Interviewer: Which surface of the target does the binder cover?

Designer: The target is an IDEAL domain-containing protein from Bacillaceae. The binder, a nanobody, lies across a sheet of strands, an adjoining loop and part of a neighboring helix.

Interviewer: These are the starting sequences, each numbered sequentially along its chain, without antibody numbering.

Target: MNISGVIRGYMSKNMGVEEFIVHVATLMEKQLKEWDENYEVYVMKLTDYEFIVKNNDTYYGVDISADEIAELQNKNPFALDKKLWIELEHQGLNILRGYGDYLDKVF

Nanobody: EVQLVESGGGLVQAGGSLRLSCAASGFTISDYNGYWYRQAPGKEREWVAAIGILGRTYYADSVKGRFTISRDNSKNTVYLQMNSLKPEDTAVYYCNVASNPLLRAGIEYWGQGTQVTVSS

How should I read the results?

Designer: Every structure, and every gain, loss or tie, is a computational estimate rather than a measurement. Each round is built on the running best and compared with it.

Interviewer: What happens with the binder's tyrosine 58 to leucine, in CDR2?

Designer: The replacement is computed to be neutral, so the starting design stays. Tyr58 rests against the target's Leu46 and Thr47, while leucine reaches only Leu46. The binder's Ser30 gains a hydrogen bond to target Tyr59, perhaps offsetting that loss.

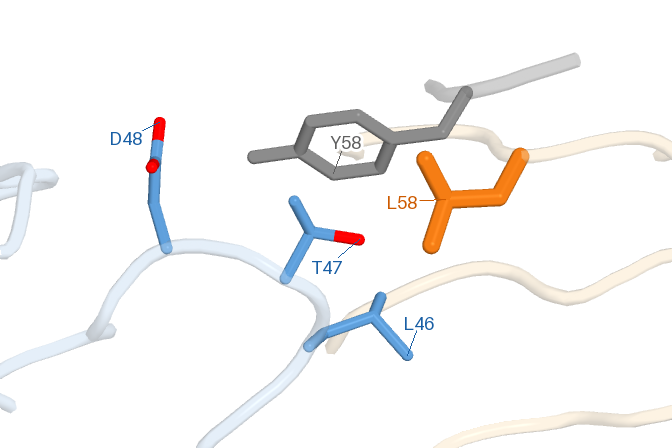
Tyrosine 58 to leucine near target Leu46, Thr47 and Asp48, with the old side chain gray, the new one orange and target residues blue. Only one of the repeated predictions is pictured each time, with dashes for its possible hydrogen bonds; the description keeps to bonds found in a majority of the models.

Interviewer: And glycine 52 to asparagine, in the same loop?

Designer: That is predicted to bind more weakly, and is dropped. Gly52 only grazes the target's Leu46 and Glu50. There may be little room for a side chain, but the variant's placement is too uncertain to tell.

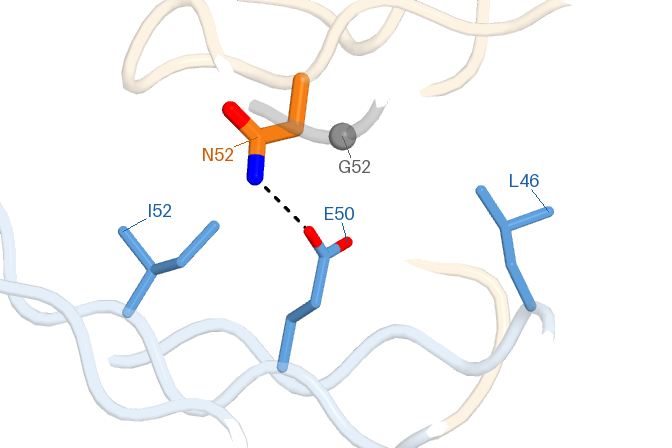
Glycine 52 to asparagine, with target Leu46, Glu50 and Ile52.

Interviewer: What about tyrosine 35 to tryptophan, at the end of CDR1?

Designer: It is computed to be favorable and becomes the running best. Both rings lie against the target's Leu46, and the broader tryptophan plausibly covers that hydrophobic side chain better. Elsewhere, binder Asp31 meets target Tyr42, and binder Leu103 gains contact with target Glu18 and a backbone hydrogen bond to Val43.

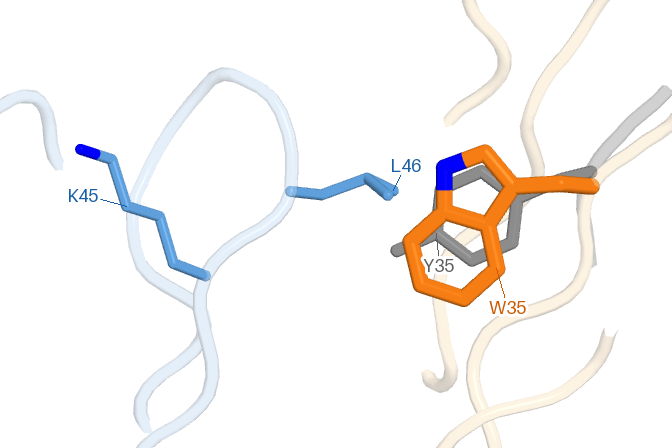
Tyrosine 35 to tryptophan, with target Lys45 and Leu46.

Interviewer: How does leucine 54 to tyrosine fare, in CDR2?

Designer: By the model, it is much less likely to bind, so leucine stays. Leu54 makes a backbone hydrogen bond to the target's Glu50 and sits against Ile52, Gly61 and Val62. A long, rigid ring may fit poorly there, though no reliable pose emerges to show it.

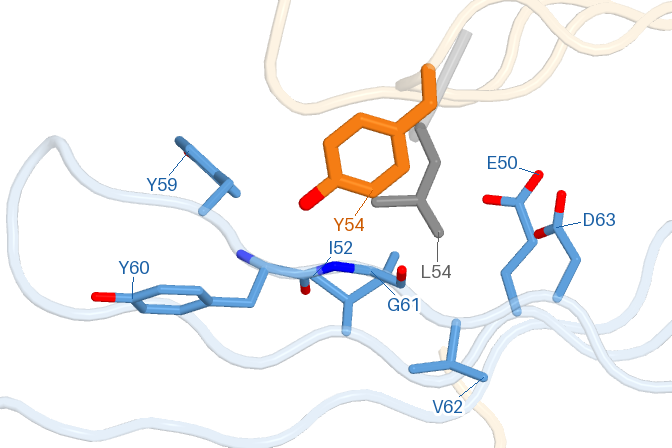
Leucine 54 to tyrosine, with target Glu50, Ile52 and Tyr59 through Asp63.

Interviewer: Take aspartate 31 to threonine together with asparagine 33 to aspartate, both in CDR1.

Designer: The pair is computed to be unfavorable and is not kept. Asp31 has a salt bridge to the target's Lys54, a hydrogen bond to Tyr59 and contact with Tyr42; threonine merely touches Tyr59. Asn33 hydrogen-bonds to target Glu50, whereas aspartate puts a like charge beside it. Either the lost attraction or the new repulsion could be responsible.

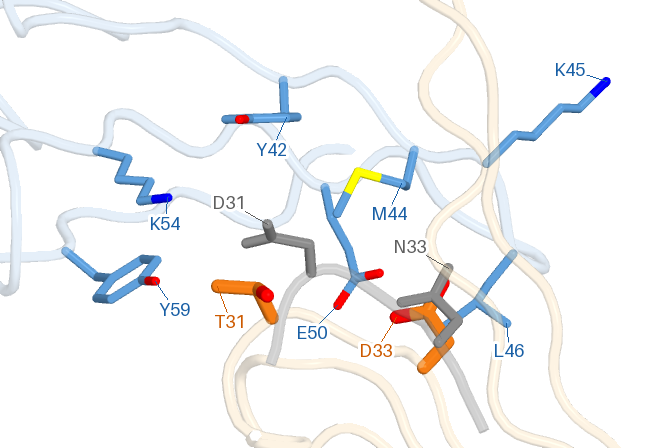
Aspartate 31 to threonine and asparagine 33 to aspartate, with target residues including Glu50, Lys54 and Tyr59.

Interviewer: In CDR3, what comes of asparagine 100 to arginine with leucine 102 to valine?

Designer: This design is predicted to bind much more tightly, and both replacements enter the running best. Asn100 hardly reaches the target, but Arg100 lies against target Met44 and forms a backbone hydrogen bond with Val43. Leu102 had bonded to that same backbone and touched Val22. Val102 instead bonds to the target's Val41 backbone and nestles among Ala25, Glu29, Val41 and Val43.

The loop thus pairs with the target strand in a new register, which probably anchors it better. This round cannot divide the credit between the replacements.

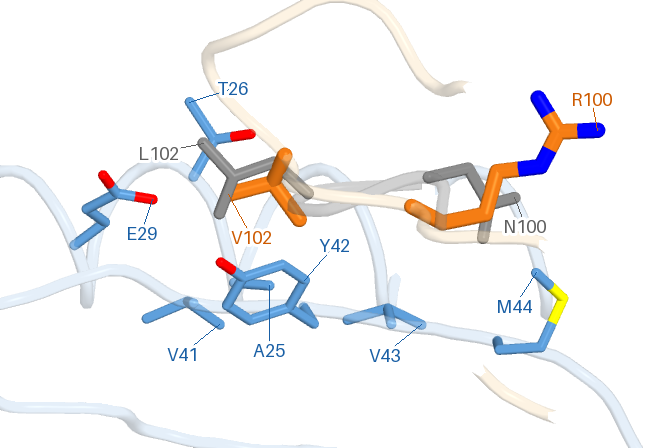
Asparagine 100 to arginine and leucine 102 to valine, with the old binder laid onto the new pose near target Ala25, Glu29 and Val41 through Met44.

Interviewer: Back in CDR1, serine 30 to aspartate?

Designer: The model makes it less likely to bind, so serine remains. Both residues only brush the target's Tyr59, and the contacts do not explain the decline.

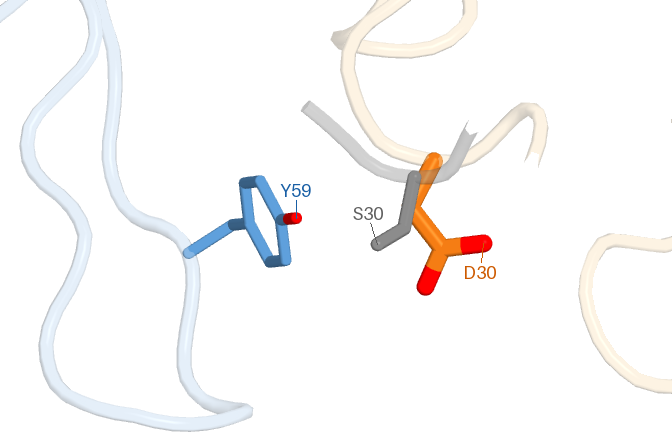
Serine 30 to aspartate, with target Tyr59.

Interviewer: What does asparagine 33 to isoleucine do?

Designer: It is computed to be strongly unfavorable and is discarded. Asn33 touches the target's Met44 and Leu46 and hydrogen-bonds to Glu50; isoleucine keeps only Leu46. The pose shifts, and binder Asp31 loses its hydrogen bond to target Tyr42 and its packing against Tyr42 and Lys54. The branched side chain may be too bulky here.

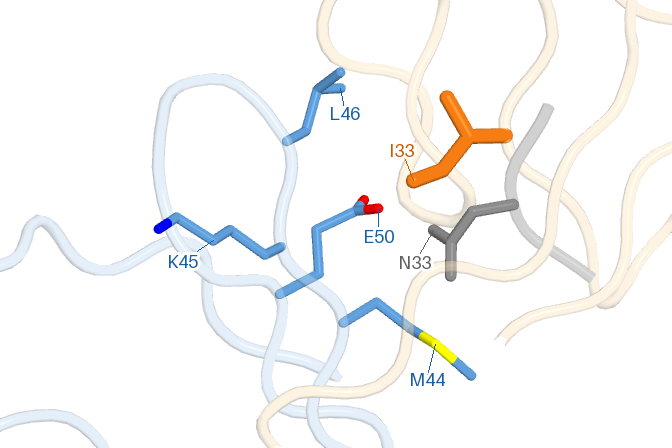
Asparagine 33 to isoleucine, with target Met44, Lys45, Leu46 and Glu50.

Interviewer: And tyrosine 58 to phenylalanine?

Designer: Much weaker binding is predicted, so tyrosine stays. Phenylalanine lacks only the hydroxyl and still contacts the target's Leu46 and Thr47, leaving no local explanation. The losses lie elsewhere: binder Asp31's hydrogen bond to target Tyr42, Trp35's contact with target Met44, and Val102's with target Glu29.

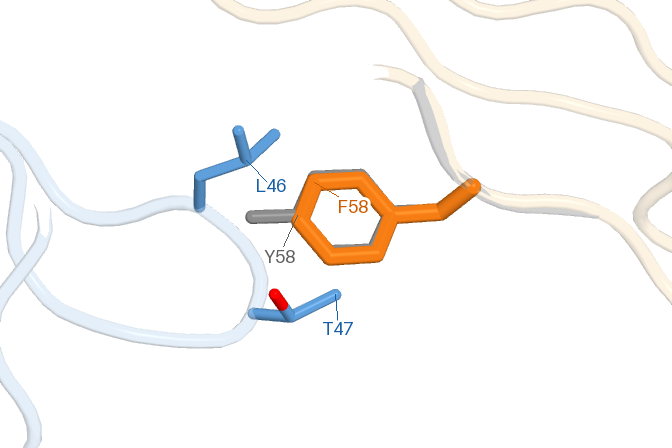
Tyrosine 58 to phenylalanine, with the old binder laid onto the new pose beside target Leu46 and Thr47.

Interviewer: Suppose leucine 54 to serine is combined with tyrosine 58 to lysine.

Designer: Together they are far less likely to bind, by the model, and neither is kept. In the running best, Leu54 covers the target's Ile52 and Tyr59, while Tyr58 covers Leu46 and Thr47. Making both more polar may weaken that packing, but the pose is unreliable and neither replacement can be singled out.

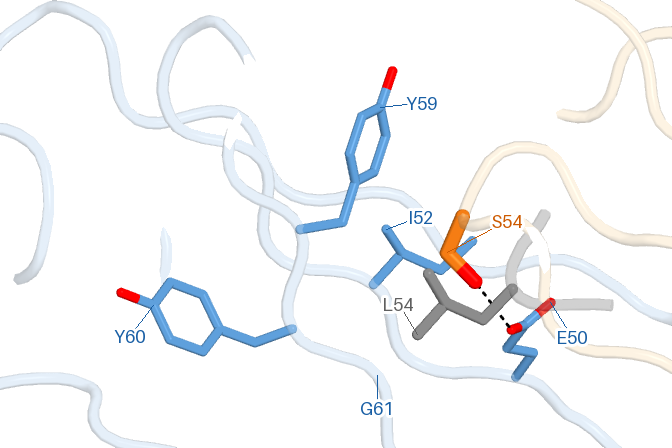
Leucine 54 to serine, with target Glu50, Ile52, Tyr59, Tyr60 and Gly61.

Interviewer: How about serine 99 to threonine, in CDR3?

Designer: That is computed to be highly unfavorable, and serine is retained. Ser99 scarcely meets the target's Tyr42, whereas threonine presses against Met44 and the pose moves. Binder Arg100 gains a backbone bond to target Lys45, while binder Asp31 loses its hold on Tyr42 and its packing against Lys54. The extra methyl group may push the loop out of register.

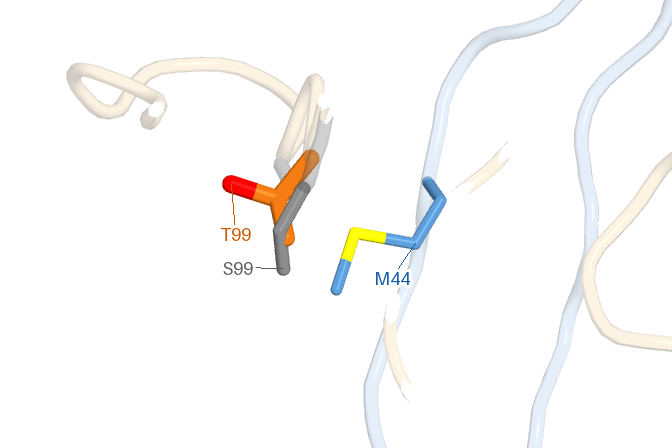
Serine 99 to threonine, with the old binder laid onto the new pose beside target Met44.

Interviewer: What does leucine 54 to tyrosine give on the present running best?

Designer: It is predicted to bind much more weakly and is dropped again. Tyrosine touches the target's Gly61 in place of Ile52 and Tyr59, and the binder's Asp31 and Arg104 both lose hydrogen bonds to target Tyr42. The ring apparently cannot settle where leucine does.

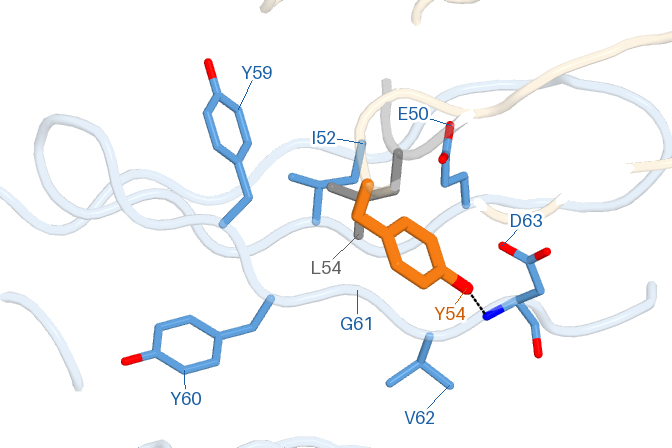
Leucine 54 to tyrosine, with target Glu50, Ile52 and Tyr59 through Asp63.

Interviewer: Next door, isoleucine 53 to valine?

Designer: By the model, binding becomes much less likely, so isoleucine stays. Valine preserves the backbone hydrogen bond to the target's Glu50 and the contacts with Ile52 and Tyr59, and even adds Met44. Binder Trp35 loses Met44, but these contacts hardly account for so large a drop.

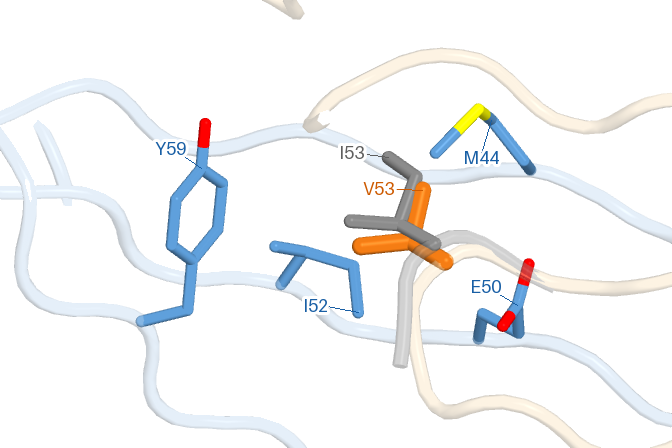
Isoleucine 53 to valine, with target Met44, Glu50, Ile52 and Tyr59.

Interviewer: What about tyrosine 58 to lysine by itself?

Designer: The replacement is computed to be unfavorable and is left behind. Lysine keeps the target's Leu46 but loses Thr47, and forms no salt bridge with nearby Asp48 or Asp63. Binder Ile53 and Arg104 also lose hydrogen bonds, to target Glu50 and Tyr42 respectively. Leucine gave up Thr47 without a penalty earlier, so that loss alone is an unlikely explanation.

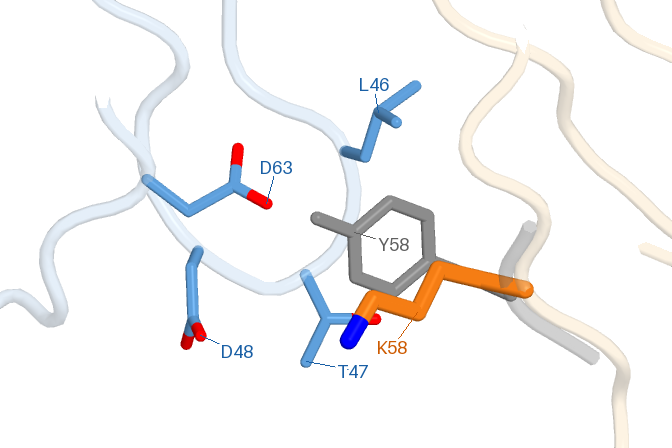
Tyrosine 58 to lysine, with target Leu46, Thr47, Asp48 and Asp63.

Interviewer: And tyrosine 58 to isoleucine with valine 102 to phenylalanine?

Designer: The prediction is for far weaker binding, and the running best stands. Tyr58 lies on the target's Leu46 and Thr47, and Val102 fits between the target's helix and strand. Phenylalanine might overfill that space, but with paired replacements and no trustworthy pose, this is conjecture.

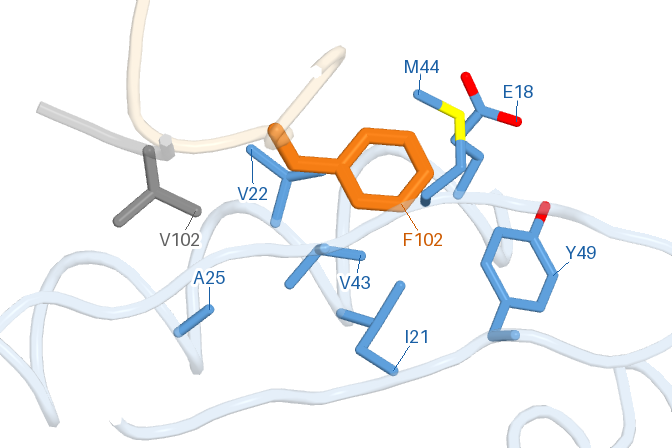
Valine 102 to phenylalanine, with the variant laid onto the earlier design's pose near target Val22, Ala25, Val43 and Tyr49.

Interviewer: What happens with asparagine 33 to alanine?

Designer: It is predicted to bind more tightly and becomes the running best. Alanine keeps contact with the target's Met44 while giving up Leu46 and the hydrogen bond to Glu50. Binder Ile53 now reaches Met44 as Trp35 leaves it, binder Leu54 regains its backbone bond to Glu50, and Tyr58 adds target Asp48. Taken with isoleucine and aspartate, this suggests that a small, uncharged residue lets the neighboring CDR2 settle.

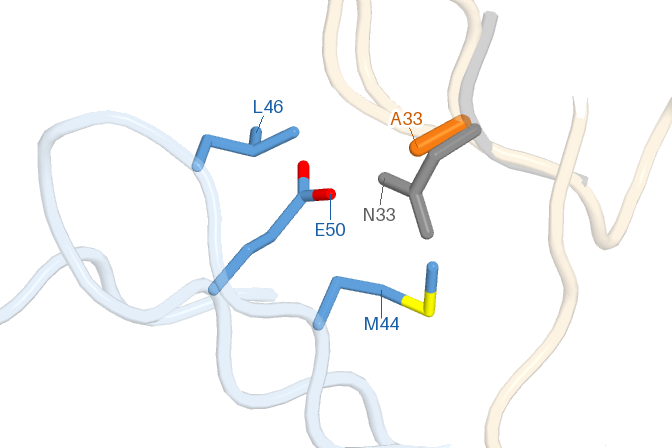
Asparagine 33 to alanine, with target Met44, Leu46 and Glu50.

Interviewer: In CDR3, leucine 103 to phenylalanine?

Designer: That is computed to be markedly unfavorable, so leucine remains. Both touch Thr26 and Glu29 on the target's helix, and the ring also reaches Lys30. However, binder Val102 loses contact with target Val43, suggesting that the extra bulk unseats its neighbor.

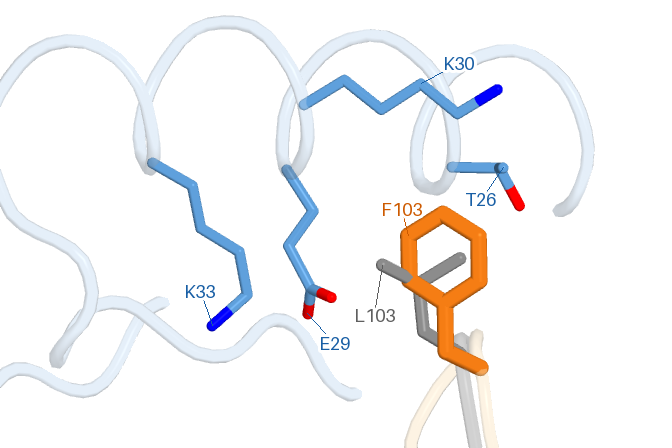
Leucine 103 to phenylalanine, with target Thr26, Glu29, Lys30 and Lys33.

Interviewer: And arginine 100 to serine?

Designer: The variant is much less likely to bind, by the model, and arginine stays. Serine keeps both the backbone bond to the target's Val43 and the contact with Met44, while binder Asp31 loses its hydrogen bond to target Tyr42. The arginine side chain evidently matters to the prediction, though the contacts do not show clearly why.

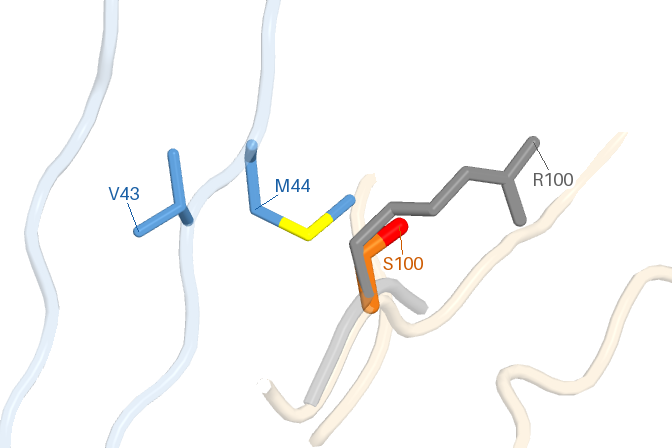
Arginine 100 to serine, with target Val43 and Met44.

Interviewer: Which design is best overall?

Designer: The one carrying Ala33, Trp35, Arg100 and Val102. It is predicted to bind much more tightly than the start, with a confidently modelled interface.

Final nanobody: EVQLVESGGGLVQAGGSLRLSCAASGFTISDYAGWWYRQAPGKEREWVAAIGILGRTYYADSVKGRFTISRDNSKNTVYLQMNSLKPEDTAVYYCNVASRPVLRAGIEYWGQGTQVTVSS

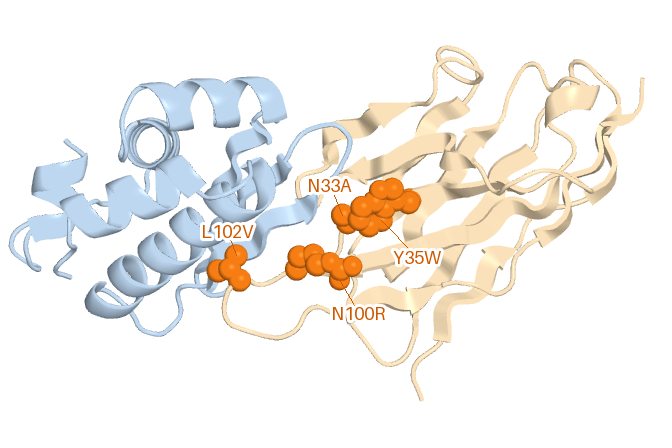
The whole final complex, with the target pale blue, the binder pale orange and side chains that differ from the start as orange spheres.

Interviewer: So what does this target want from a binder?

Designer: The predictions favor a CDR3 whose backbone pairs with the target's Val41 and Val43, using arginine at binder position 100, compact valine at 102 and leucine at 103 against the helix. They favor hydrophobic cover for the target's Met44, Leu46, Ile52 and Tyr59, supplied by the binder's small Ala33, broad Trp35, aliphatic Ile53 and Leu54, and Tyr58. Around that core, binder Asp31 complements target Lys54, Arg56 pairs with target Asp48 and Asp63, and Arg104 with target Glu40, although none of these salt bridges is tested in isolation.

They disfavor added bulk at binder positions 33, 52, 54, 99 and 103, aspartate at 30, and probably a negative charge beside the target's Glu50. Even modest trims, such as valine at binder position 53 or phenylalanine at 58, are computed to be costly despite keeping their local contacts.